Nanobody substitutions against a phosphomevalonate dehydratase small subunit-like domain

The target is a phosphomevalonate dehydratase small subunit-like domain-containing protein, possibly just one domain of it.

Target sequence: MKMKGRIVNGGNASGQAVVLDVPFSFIGDFDPNSGKITIPNHSMFGQSIAGRILVCPTGKGGTIAPFIAYEAMKKGNAPAAILCREADPILCESALAIDIPMLDSFDEDLYGMIENGQSVSIENDDVSVNE

Starting nanobody, numbered sequentially along the chain: QVQLQESGGGLVQAGGSLRLSCAVSGSISSLYILDWYRQAPGKQRELVASLSRSGNTLYADSVKGRFTITRDNAKNTVYLQMNSLKPEDTAVYYCHAVRRLGPSSVGVNNYWGQGTQVTVSS

In silico complex, binder last:
């Protein structure tokens, strides 16, 4: 299954999807030392996003978030890409700082197309979901 | 294997400028991120400036507007231009590089230079 998004940061990536139904920030929602989600009382708590495709509705700010993302990248704990409904400026800055693909504003319902754990491939603005 | 060698450090008065250079063995264009760290006596090493292969930059708040990271792919060299230097900028400055081992960001190698001393007197 395929969809197209708007390029926030271009590039190619592939990995398993980690799907969040709440906004995400590298500050407060993520531990750079482990690569794991730290959102309290969330079904994805403790799930690693290292090398995976993070799917979230949007970001939620935090001006030091890009530095947290950078620390994670150095440790090999950063996500491989970010897909969202609508980019937040700070989430964009985080993706740019670690130079991973990021897309938003898809031509299909992102949450109707991608389930947690599915294999996802990104090639510029093209997103493919594989079983 | 990647080797990094810094140069250009020294003693400078407050308000002065220095340009640090980092020579990269092998092709600089194969490196994912190039950056500079610094470590003052008794303090933890901190990121100063970062430059991705795509040209994206990140600067520590303490140096924004004063320091500039650049690279010259033909010379396999990364630079840190440091302007309006303050005594607080006194540290050993390290060149650092990240290489990706594949198309994902998980497999990475980190490479460090030996460091060059920058001393800013008042």
């Amino acid at each position: 299954m395929k969809m197209k998004g708007r390029i926030v940061n271009g590039g190619n990536a592939s990995g398993q999807a980690v799907v969040l139904d709440v906004p995400f920030s590298f500050i407060g929602d993520f531990d750079p030392n482990s690569g794991k989600i730290t959102i309290p009382n969330h079904s994805m708590f403790g799930q690693s996003i290292a090398g995976r495709i993070l799917v979230c509705p949007t970001g939620k700010g935090g001006t030091i978030a890009p530095f947290i993302a950078y620390e994670a990248m150095k440790k090999g704990n950063a996500p491989a890409a970010i897909l969202c409904r609508e980019a937040d400026p700070i989430l964009c800055e985080s993706a740019l700082a670690i130079d991973i693909p990021m897309l938003d504003s898809f031509d299909e319902d992102l949450y109707g197309m991608i389930e947690n754990g599915q294999s996802v491939s990104i090639e510029n603005d093209d997103v493919s979901v594989n079983e | 294997q990647v080797q990094l060698q810094e140069s250009g450090g020294g003693l400078v008065q407050a308000g002065g400028s220095l340009r640090l250079s980092c020579a990269v063995s092998g092709s600089i264009s194969s490196l994912y991120i190039l950056d500079w760290y610094r470590q003052a006596p008794g303090k933890q090493r901190e990121l100063v400036a970062s430059l991705s292969r795509s040209g994206n930059t990140l600067y520590a708040d303490s140096v924004k507007g004063r320091f500039t990271i650049t690279r010259d792919n033909a010379k396999n060299t990364v630079y840190l231009q440091m302007n309006s230097l303050k005594p607080e900028d006194t540290a050993v400055y390290y060149c650092h590089a990240v290489r990706r081992l594949g198309p994902s960001s998980v497999g990475v190698n980190n490479y460090w230079g030996q460091g060059t001393q920058v001393t800013v007197s008042s």

All structures and binding outcomes here are computed, not measured.

Step 1 applies p.Ile33Phe to the starting nanobody, our initial parent sequence. Ile33, in CDR1, rests against the target's Tyr70 and Met73. What does an aromatic ring do here?

Prediction: Affinity decreases, so the parent sequence stays as it is. The variant cannot be placed reliably on the target, perhaps because the rigid ring is too large for the space isoleucine fills.

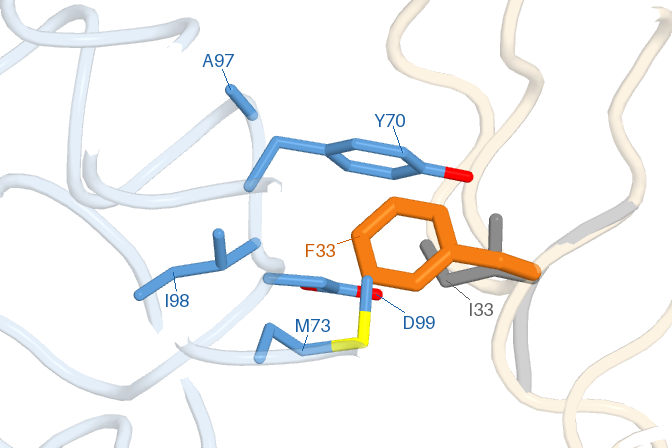
p.Ile33Phe overlaid on the parent's pose near target Tyr70, Met73 and Ile98, with the old side chain gray, the new one orange and target residues blue. These views use one predicted model apiece and draw its polar contacts as dashes; the text counts only contacts that most of the models share.

Step 2 is p.Val108Asn. This CDR3 valine only grazes the target's Met73, Lys74 and Gly76. How does a polar amide compare?

Prediction: The effect is negative, and valine stays. No dependable binding pose emerges. Such light contacts explain little, though valine may help shape the loop.

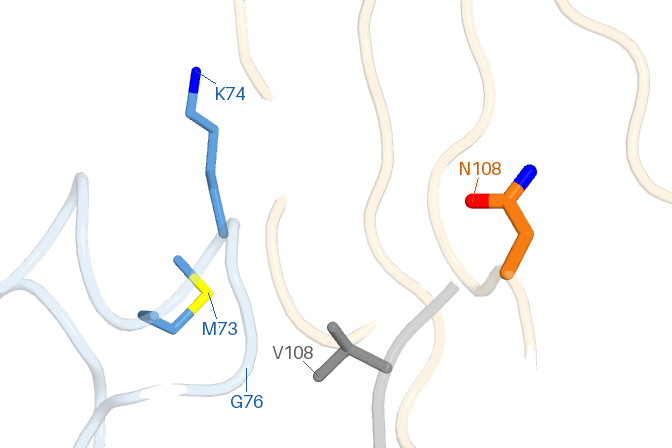
p.Val108Asn overlaid on the parent's pose, with target Met73, Lys74 and Gly76.

Step 3, p.Tyr59Arg, changes a CDR2 tyrosine that just brushes the target's Phe67. What follows from a positive charge at this edge?

Prediction: Modelled affinity falls and the substitution is dropped. The variant's placement is uncertain, and the faint original contact offers no clear explanation.

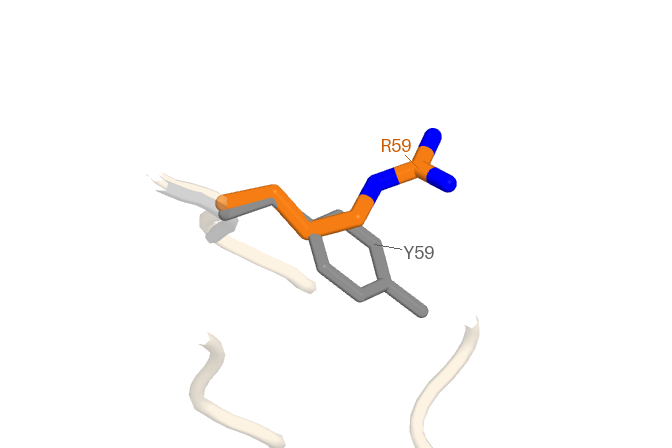
p.Tyr59Arg, with no target residue near enough to draw.

Step 4 makes p.Leu58Ile in CDR2, where leucine lies against the target's Pro66 and Phe67. Are the two isomers interchangeable?

Prediction: The swap has a negative effect, so leucine remains. The complex is no longer modelled with confidence. Isoleucine is similarly hydrophobic but branches closer to the backbone, which suggests that this patch is sensitive to shape.

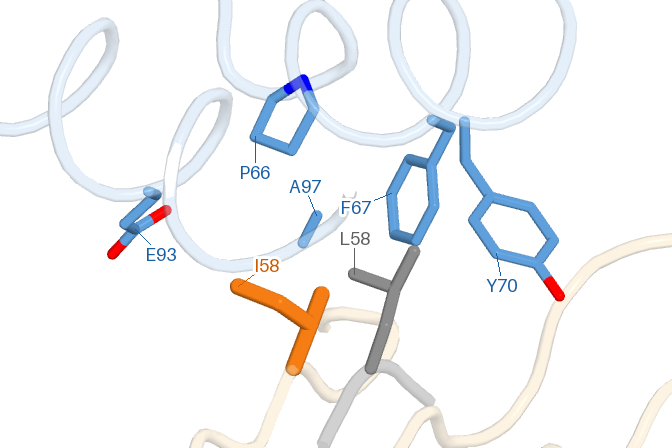
p.Leu58Ile, with target residues including Pro66, Phe67 and Tyr70.

Step 5 is p.Asn110Gln. In CDR3, Asn110 hydrogen-bonds to the backbone of the target's Lys74. What happens when the same amide reaches one carbon further?

Prediction: Affinity is expected to decrease, and the parent sequence stands. The variant lacks a trustworthy pose. A backbone partner has little freedom to move, so the longer side chain may overshoot it.

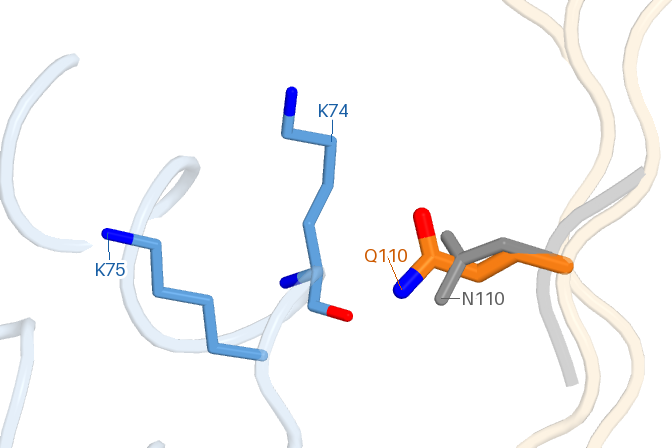
p.Asn110Gln overlaid on the parent's pose, with target Lys74 and Lys75.

Step 6 introduces p.Ser52Gly. This CDR2 serine sits against the target's Asp99 and hydrogen-bonds to it. How does the design fare without the side chain?

Prediction: Computed affinity decreases, and glycine is not kept. The binding arrangement becomes unclear. A hydroxyl is a natural donor for a carboxylate, and losing it while loosening the loop is a plausible cause.

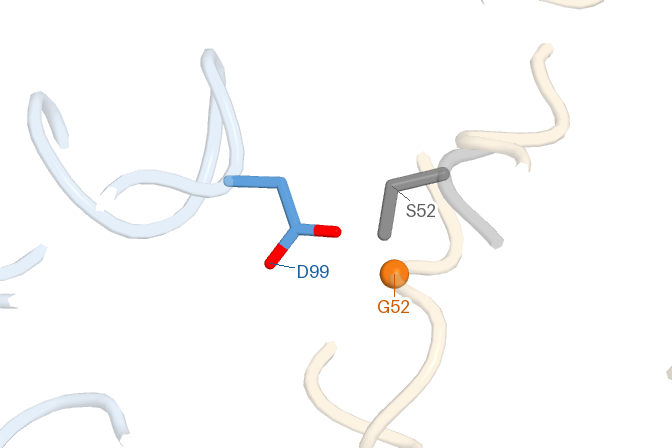
p.Ser52Gly beside target Asp99.

Step 7 is p.Ser54His, further along CDR2. Ser54 hydrogen-bonds to the target's Asp99 through both its backbone and its side chain. Can histidine take that role?

Prediction: The effect on binding is negative, leaving serine in place. No convincing pose is found. Histidine can donate a hydrogen bond, but its ring probably cannot do so from serine's close position.

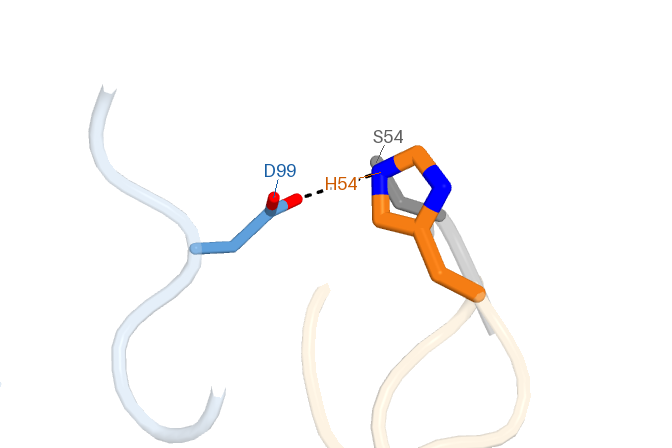
p.Ser54His beside target Asp99.

Step 8, p.Ser105Tyr, alters a CDR3 serine with no lasting contact to the target. What comes of a large aromatic side chain there?

Prediction: Predicted affinity decreases, so tyrosine is set aside. The variant has no well-defined position on the target. With no original contact to lose, the cause is unclear.

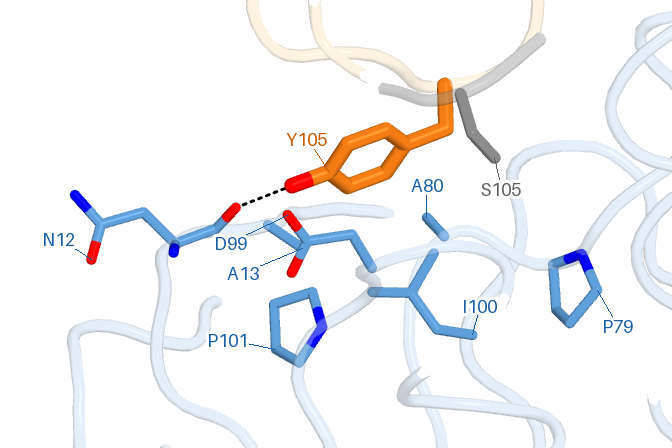
p.Ser105Tyr, with target residues including Asn12, Pro79, Ile100 and Pro101.

Step 9 returns to nanobody Ser54, a hydrogen-bond partner of the target's Asp99, with p.Ser54Ile. How does a branched hydrocarbon do?

Prediction: The modelled effect is negative, and the parent sequence is unchanged. The pose is unreliable. Like histidine, isoleucine adds bulk and removes the hydroxyl, likely disturbing the close fit to the carboxylate.

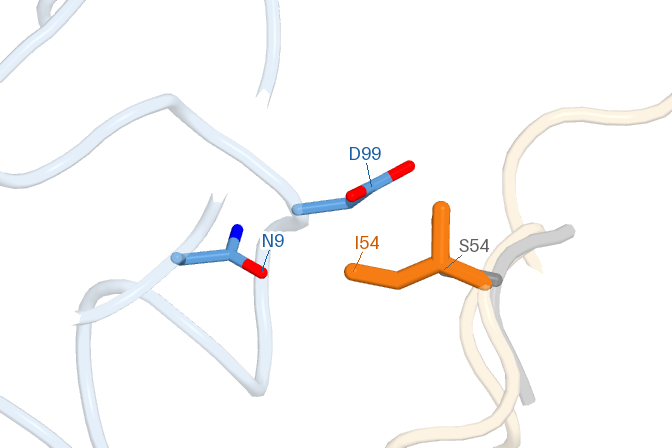
p.Ser54Ile, with target Asn9 and Asp99.

Step 10 is p.Asn56Asp. This CDR2 asparagine leans on the target's Leu96 and hydrogen-bonds to its backbone. What does an acid of nearly the same shape do?

Prediction: Affinity decreases in the model, so asparagine stays. The variant's docking is doubtful. Charged aspartate cannot donate a hydrogen bond to a backbone carbonyl, and it may also be repelled by the target's nearby Asp99.

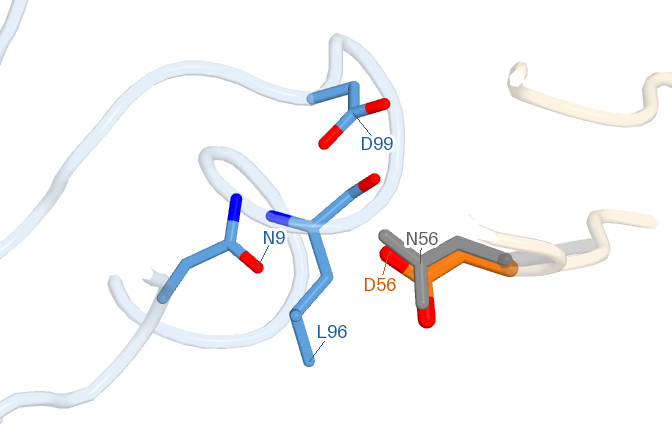
p.Asn56Asp overlaid on the parent's pose, with target Asn9, Leu96 and Asp99.

Step 11 makes p.Tyr59His, at the CDR2 tyrosine that skims the target's Phe67. Does a smaller aromatic ring suit the position?

Prediction: The computed effect is negative, and histidine is discarded. Again the complex is poorly defined. Simply having a ring here does not appear to be enough.

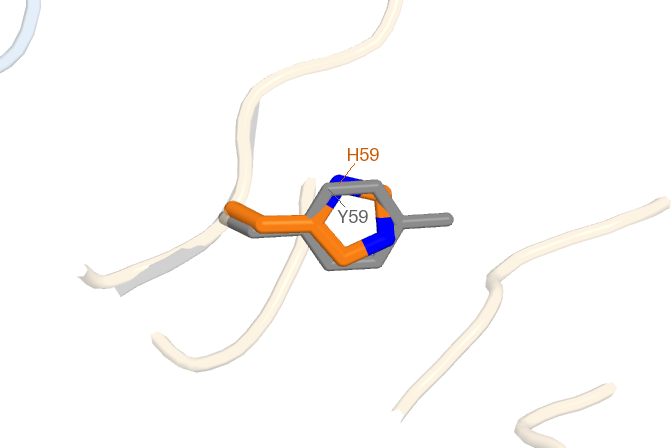
p.Tyr59His, with no target residue within drawing range.

Step 12 is p.Tyr59Ser, at the same lightly held spot by the target's Phe67. What if the nanobody keeps a hydroxyl but gives up the ring?

Prediction: Expected affinity goes down, so tyrosine remains. No secure pose is obtained. The contacts do not explain why arginine, histidine and serine all fare worse, but tyrosine may support the nanobody's own structure around CDR2.

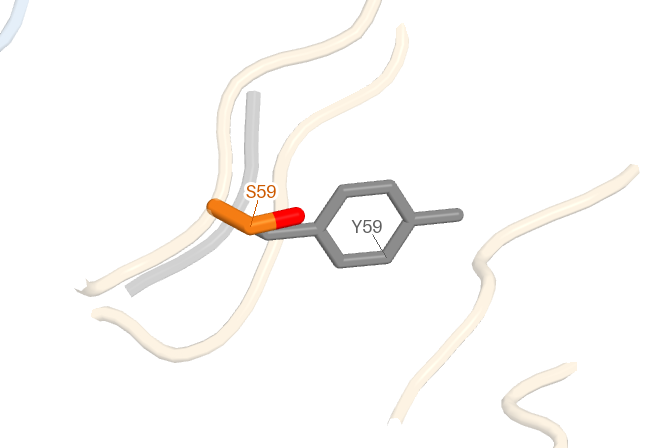
p.Tyr59Ser, with no target residue close enough to show.

Step 13 introduces p.Ser50Leu. At the base of CDR2, Ser50 makes only glancing contact with the target's Tyr70. What does a larger, nonpolar side chain do?

Prediction: Affinity increases, and p.Ser50Leu joins the parent sequence. Leu50 nestles against the target's Tyr70 and Ala97, while the nanobody's Asp35 now also presses against Tyr70. Leucine probably fills a hydrophobic gap that serine leaves open.

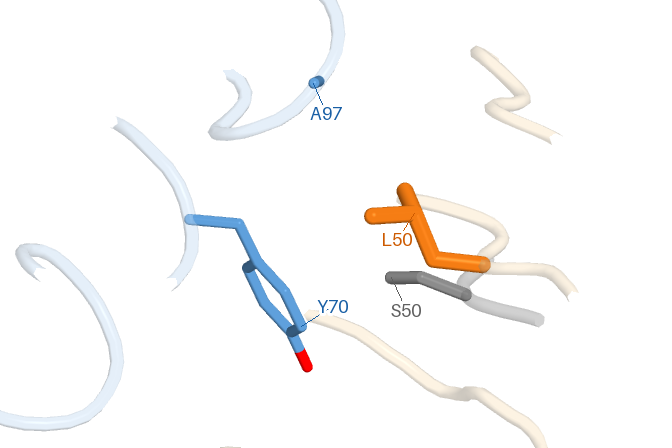
p.Ser50Leu, with target Tyr70 and Ala97.

Step 14 applies p.Ser54Leu to the parent sequence carrying Leu50. Ser54 still uses its backbone and hydroxyl to hydrogen-bond to the target's Asp99. How does leucine fare here?

Prediction: Predicted affinity decreases sharply, and serine is retained. The variant has no credible pose. Together with histidine and isoleucine, this suggests that the position needs a small hydrogen-bond donor next to the charged aspartate.

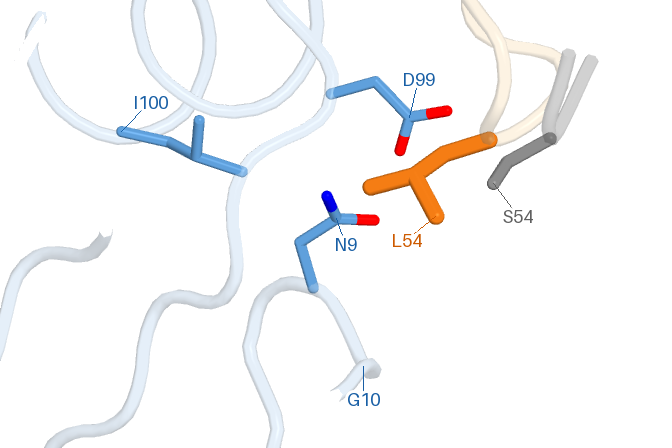
p.Ser54Leu overlaid on the parent's pose, with target Asn9, Gly10, Asp99 and Ile100.

Step 15 is p.Asp35Glu. In CDR1, Asp35 hydrogen-bonds to the target's Tyr70 and lies snugly against it. What happens with the same charge on a longer side chain?

Prediction: The effect is strongly negative, so aspartate stays. Confidence in the pose is lost. The extra carbon likely moves the carboxylate out of line with the tyrosine hydroxyl or crowds its surroundings.

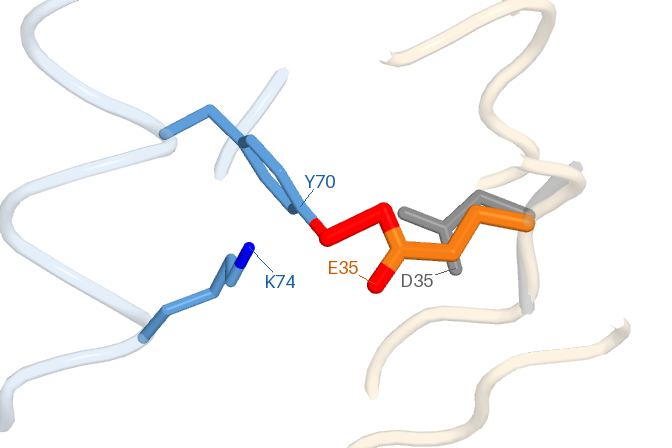
p.Asp35Glu, with target Tyr70 and Lys74.

Step 16 makes p.Ser52Thr, at the CDR2 serine that touches and hydrogen-bonds to the target's Asp99. What difference does an added methyl group make?

Prediction: Modelled affinity increases greatly, and p.Ser52Thr is carried forward alongside p.Ser50Leu. Thr52 keeps the same hydrogen bond and packing with target Asp99, so no new contact explains the gain. Threonine's branch may hold the hydroxyl in a favorable orientation, whereas glycine removes it altogether.

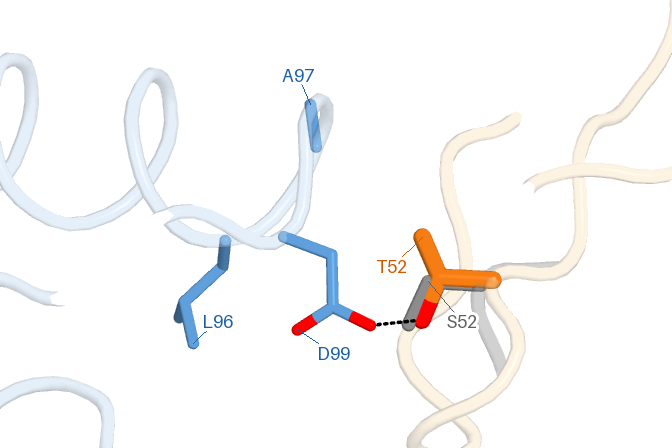
p.Ser52Thr, with target Leu96, Ala97 and Asp99.

Step 17 is p.Ser104Gly, on the parent sequence with Leu50 and Thr52. This CDR3 serine has only a marginal contact with the target's Gly51. What does trimming it to glycine do?

Prediction: The expected effect is negative, and serine is kept. Gly104 has no persistent contact with the target. So little is lost directly that added loop flexibility may be the larger cost.

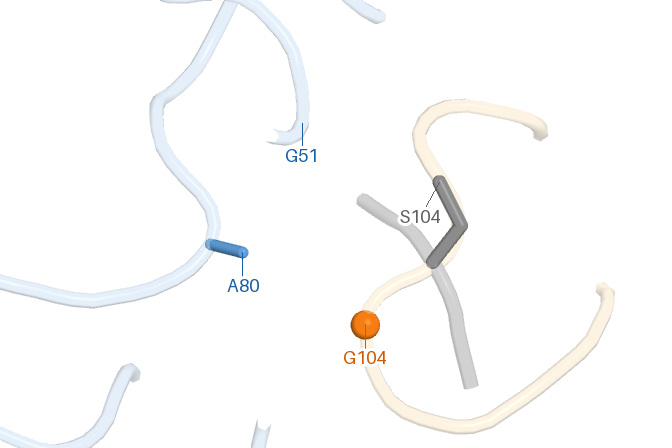
p.Ser104Gly, with target Gly51 and Ala80.

Step 18, p.Leu58Asn, replaces the CDR2 leucine that covers the target's Pro66 and Phe67. How does a polar side chain of similar outline compare?

Prediction: There is a large decrease in computed affinity, and the parent sequence is retained. The variant cannot be positioned with any certainty. An amide is probably a poor match for these nonpolar rings, and the isoleucine result suggests that shape matters as well.

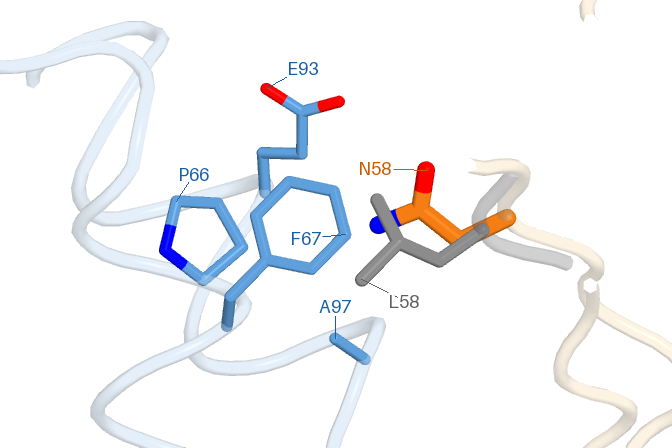
p.Leu58Asn overlaid on the parent's pose, with target Pro66, Phe67, Glu93 and Ala97.

The best design overall is p.Ser50Leu + p.Ser52Thr. Its predicted affinity is far higher than that of the starting nanobody, and its interface is modelled with moderate confidence.

Final sequence: QVQLQESGGGLVQAGGSLRLSCAVSGSISSLYILDWYRQAPGKQRELVALLTRSGNTLYADSVKGRFTITRDNAKNTVYLQMNSLKPEDTAVYYCHAVRRLGPSSVGVNNYWGQGTQVTVSS

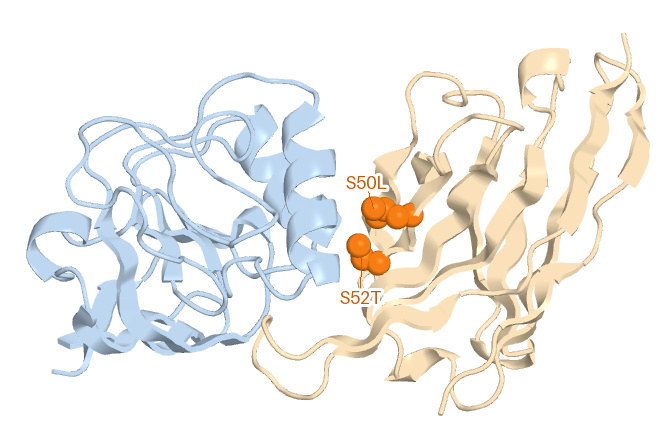
The whole final complex, with the target pale blue, the nanobody pale orange, and the side chains of p.Ser50Leu + p.Ser52Thr as orange spheres.

For this target, the predictions favor well-fitted nonpolar side chains over the helical patch of Pro66, Phe67 and Tyr70. The nanobody's Ile33, Leu47 and Leu50 surround target Tyr70, and Asp35 supplies a short acidic partner for its hydroxyl. Leucine is preferred at nanobody position 58, over target Pro66 and Phe67.

Around the target's Asp99, they favor compact hydroxyl donors: threonine at nanobody position 52 and serine at 54. Neutral asparagines at nanobody positions 56 and 110 reach the target backbone at Leu96 and Lys74. The nanobody's Tyr32 contacts target Met73, Ile98 and Asp99, and its Tyr37 and His96 meet target Lys74, though these three binder positions are untested.

The predictions argue against bulk at nanobody positions 33, 54 and 105, longer side chains at 35 and 110, an acid at 56, a polar amide at 58 or 108, and glycine at 52 or 104. The nanobody's Tyr59 also seems best left alone despite its minimal contact. What they reward is filling the space beside the target's Tyr70 while preserving the short-range hydrogen bonds to its Asp99.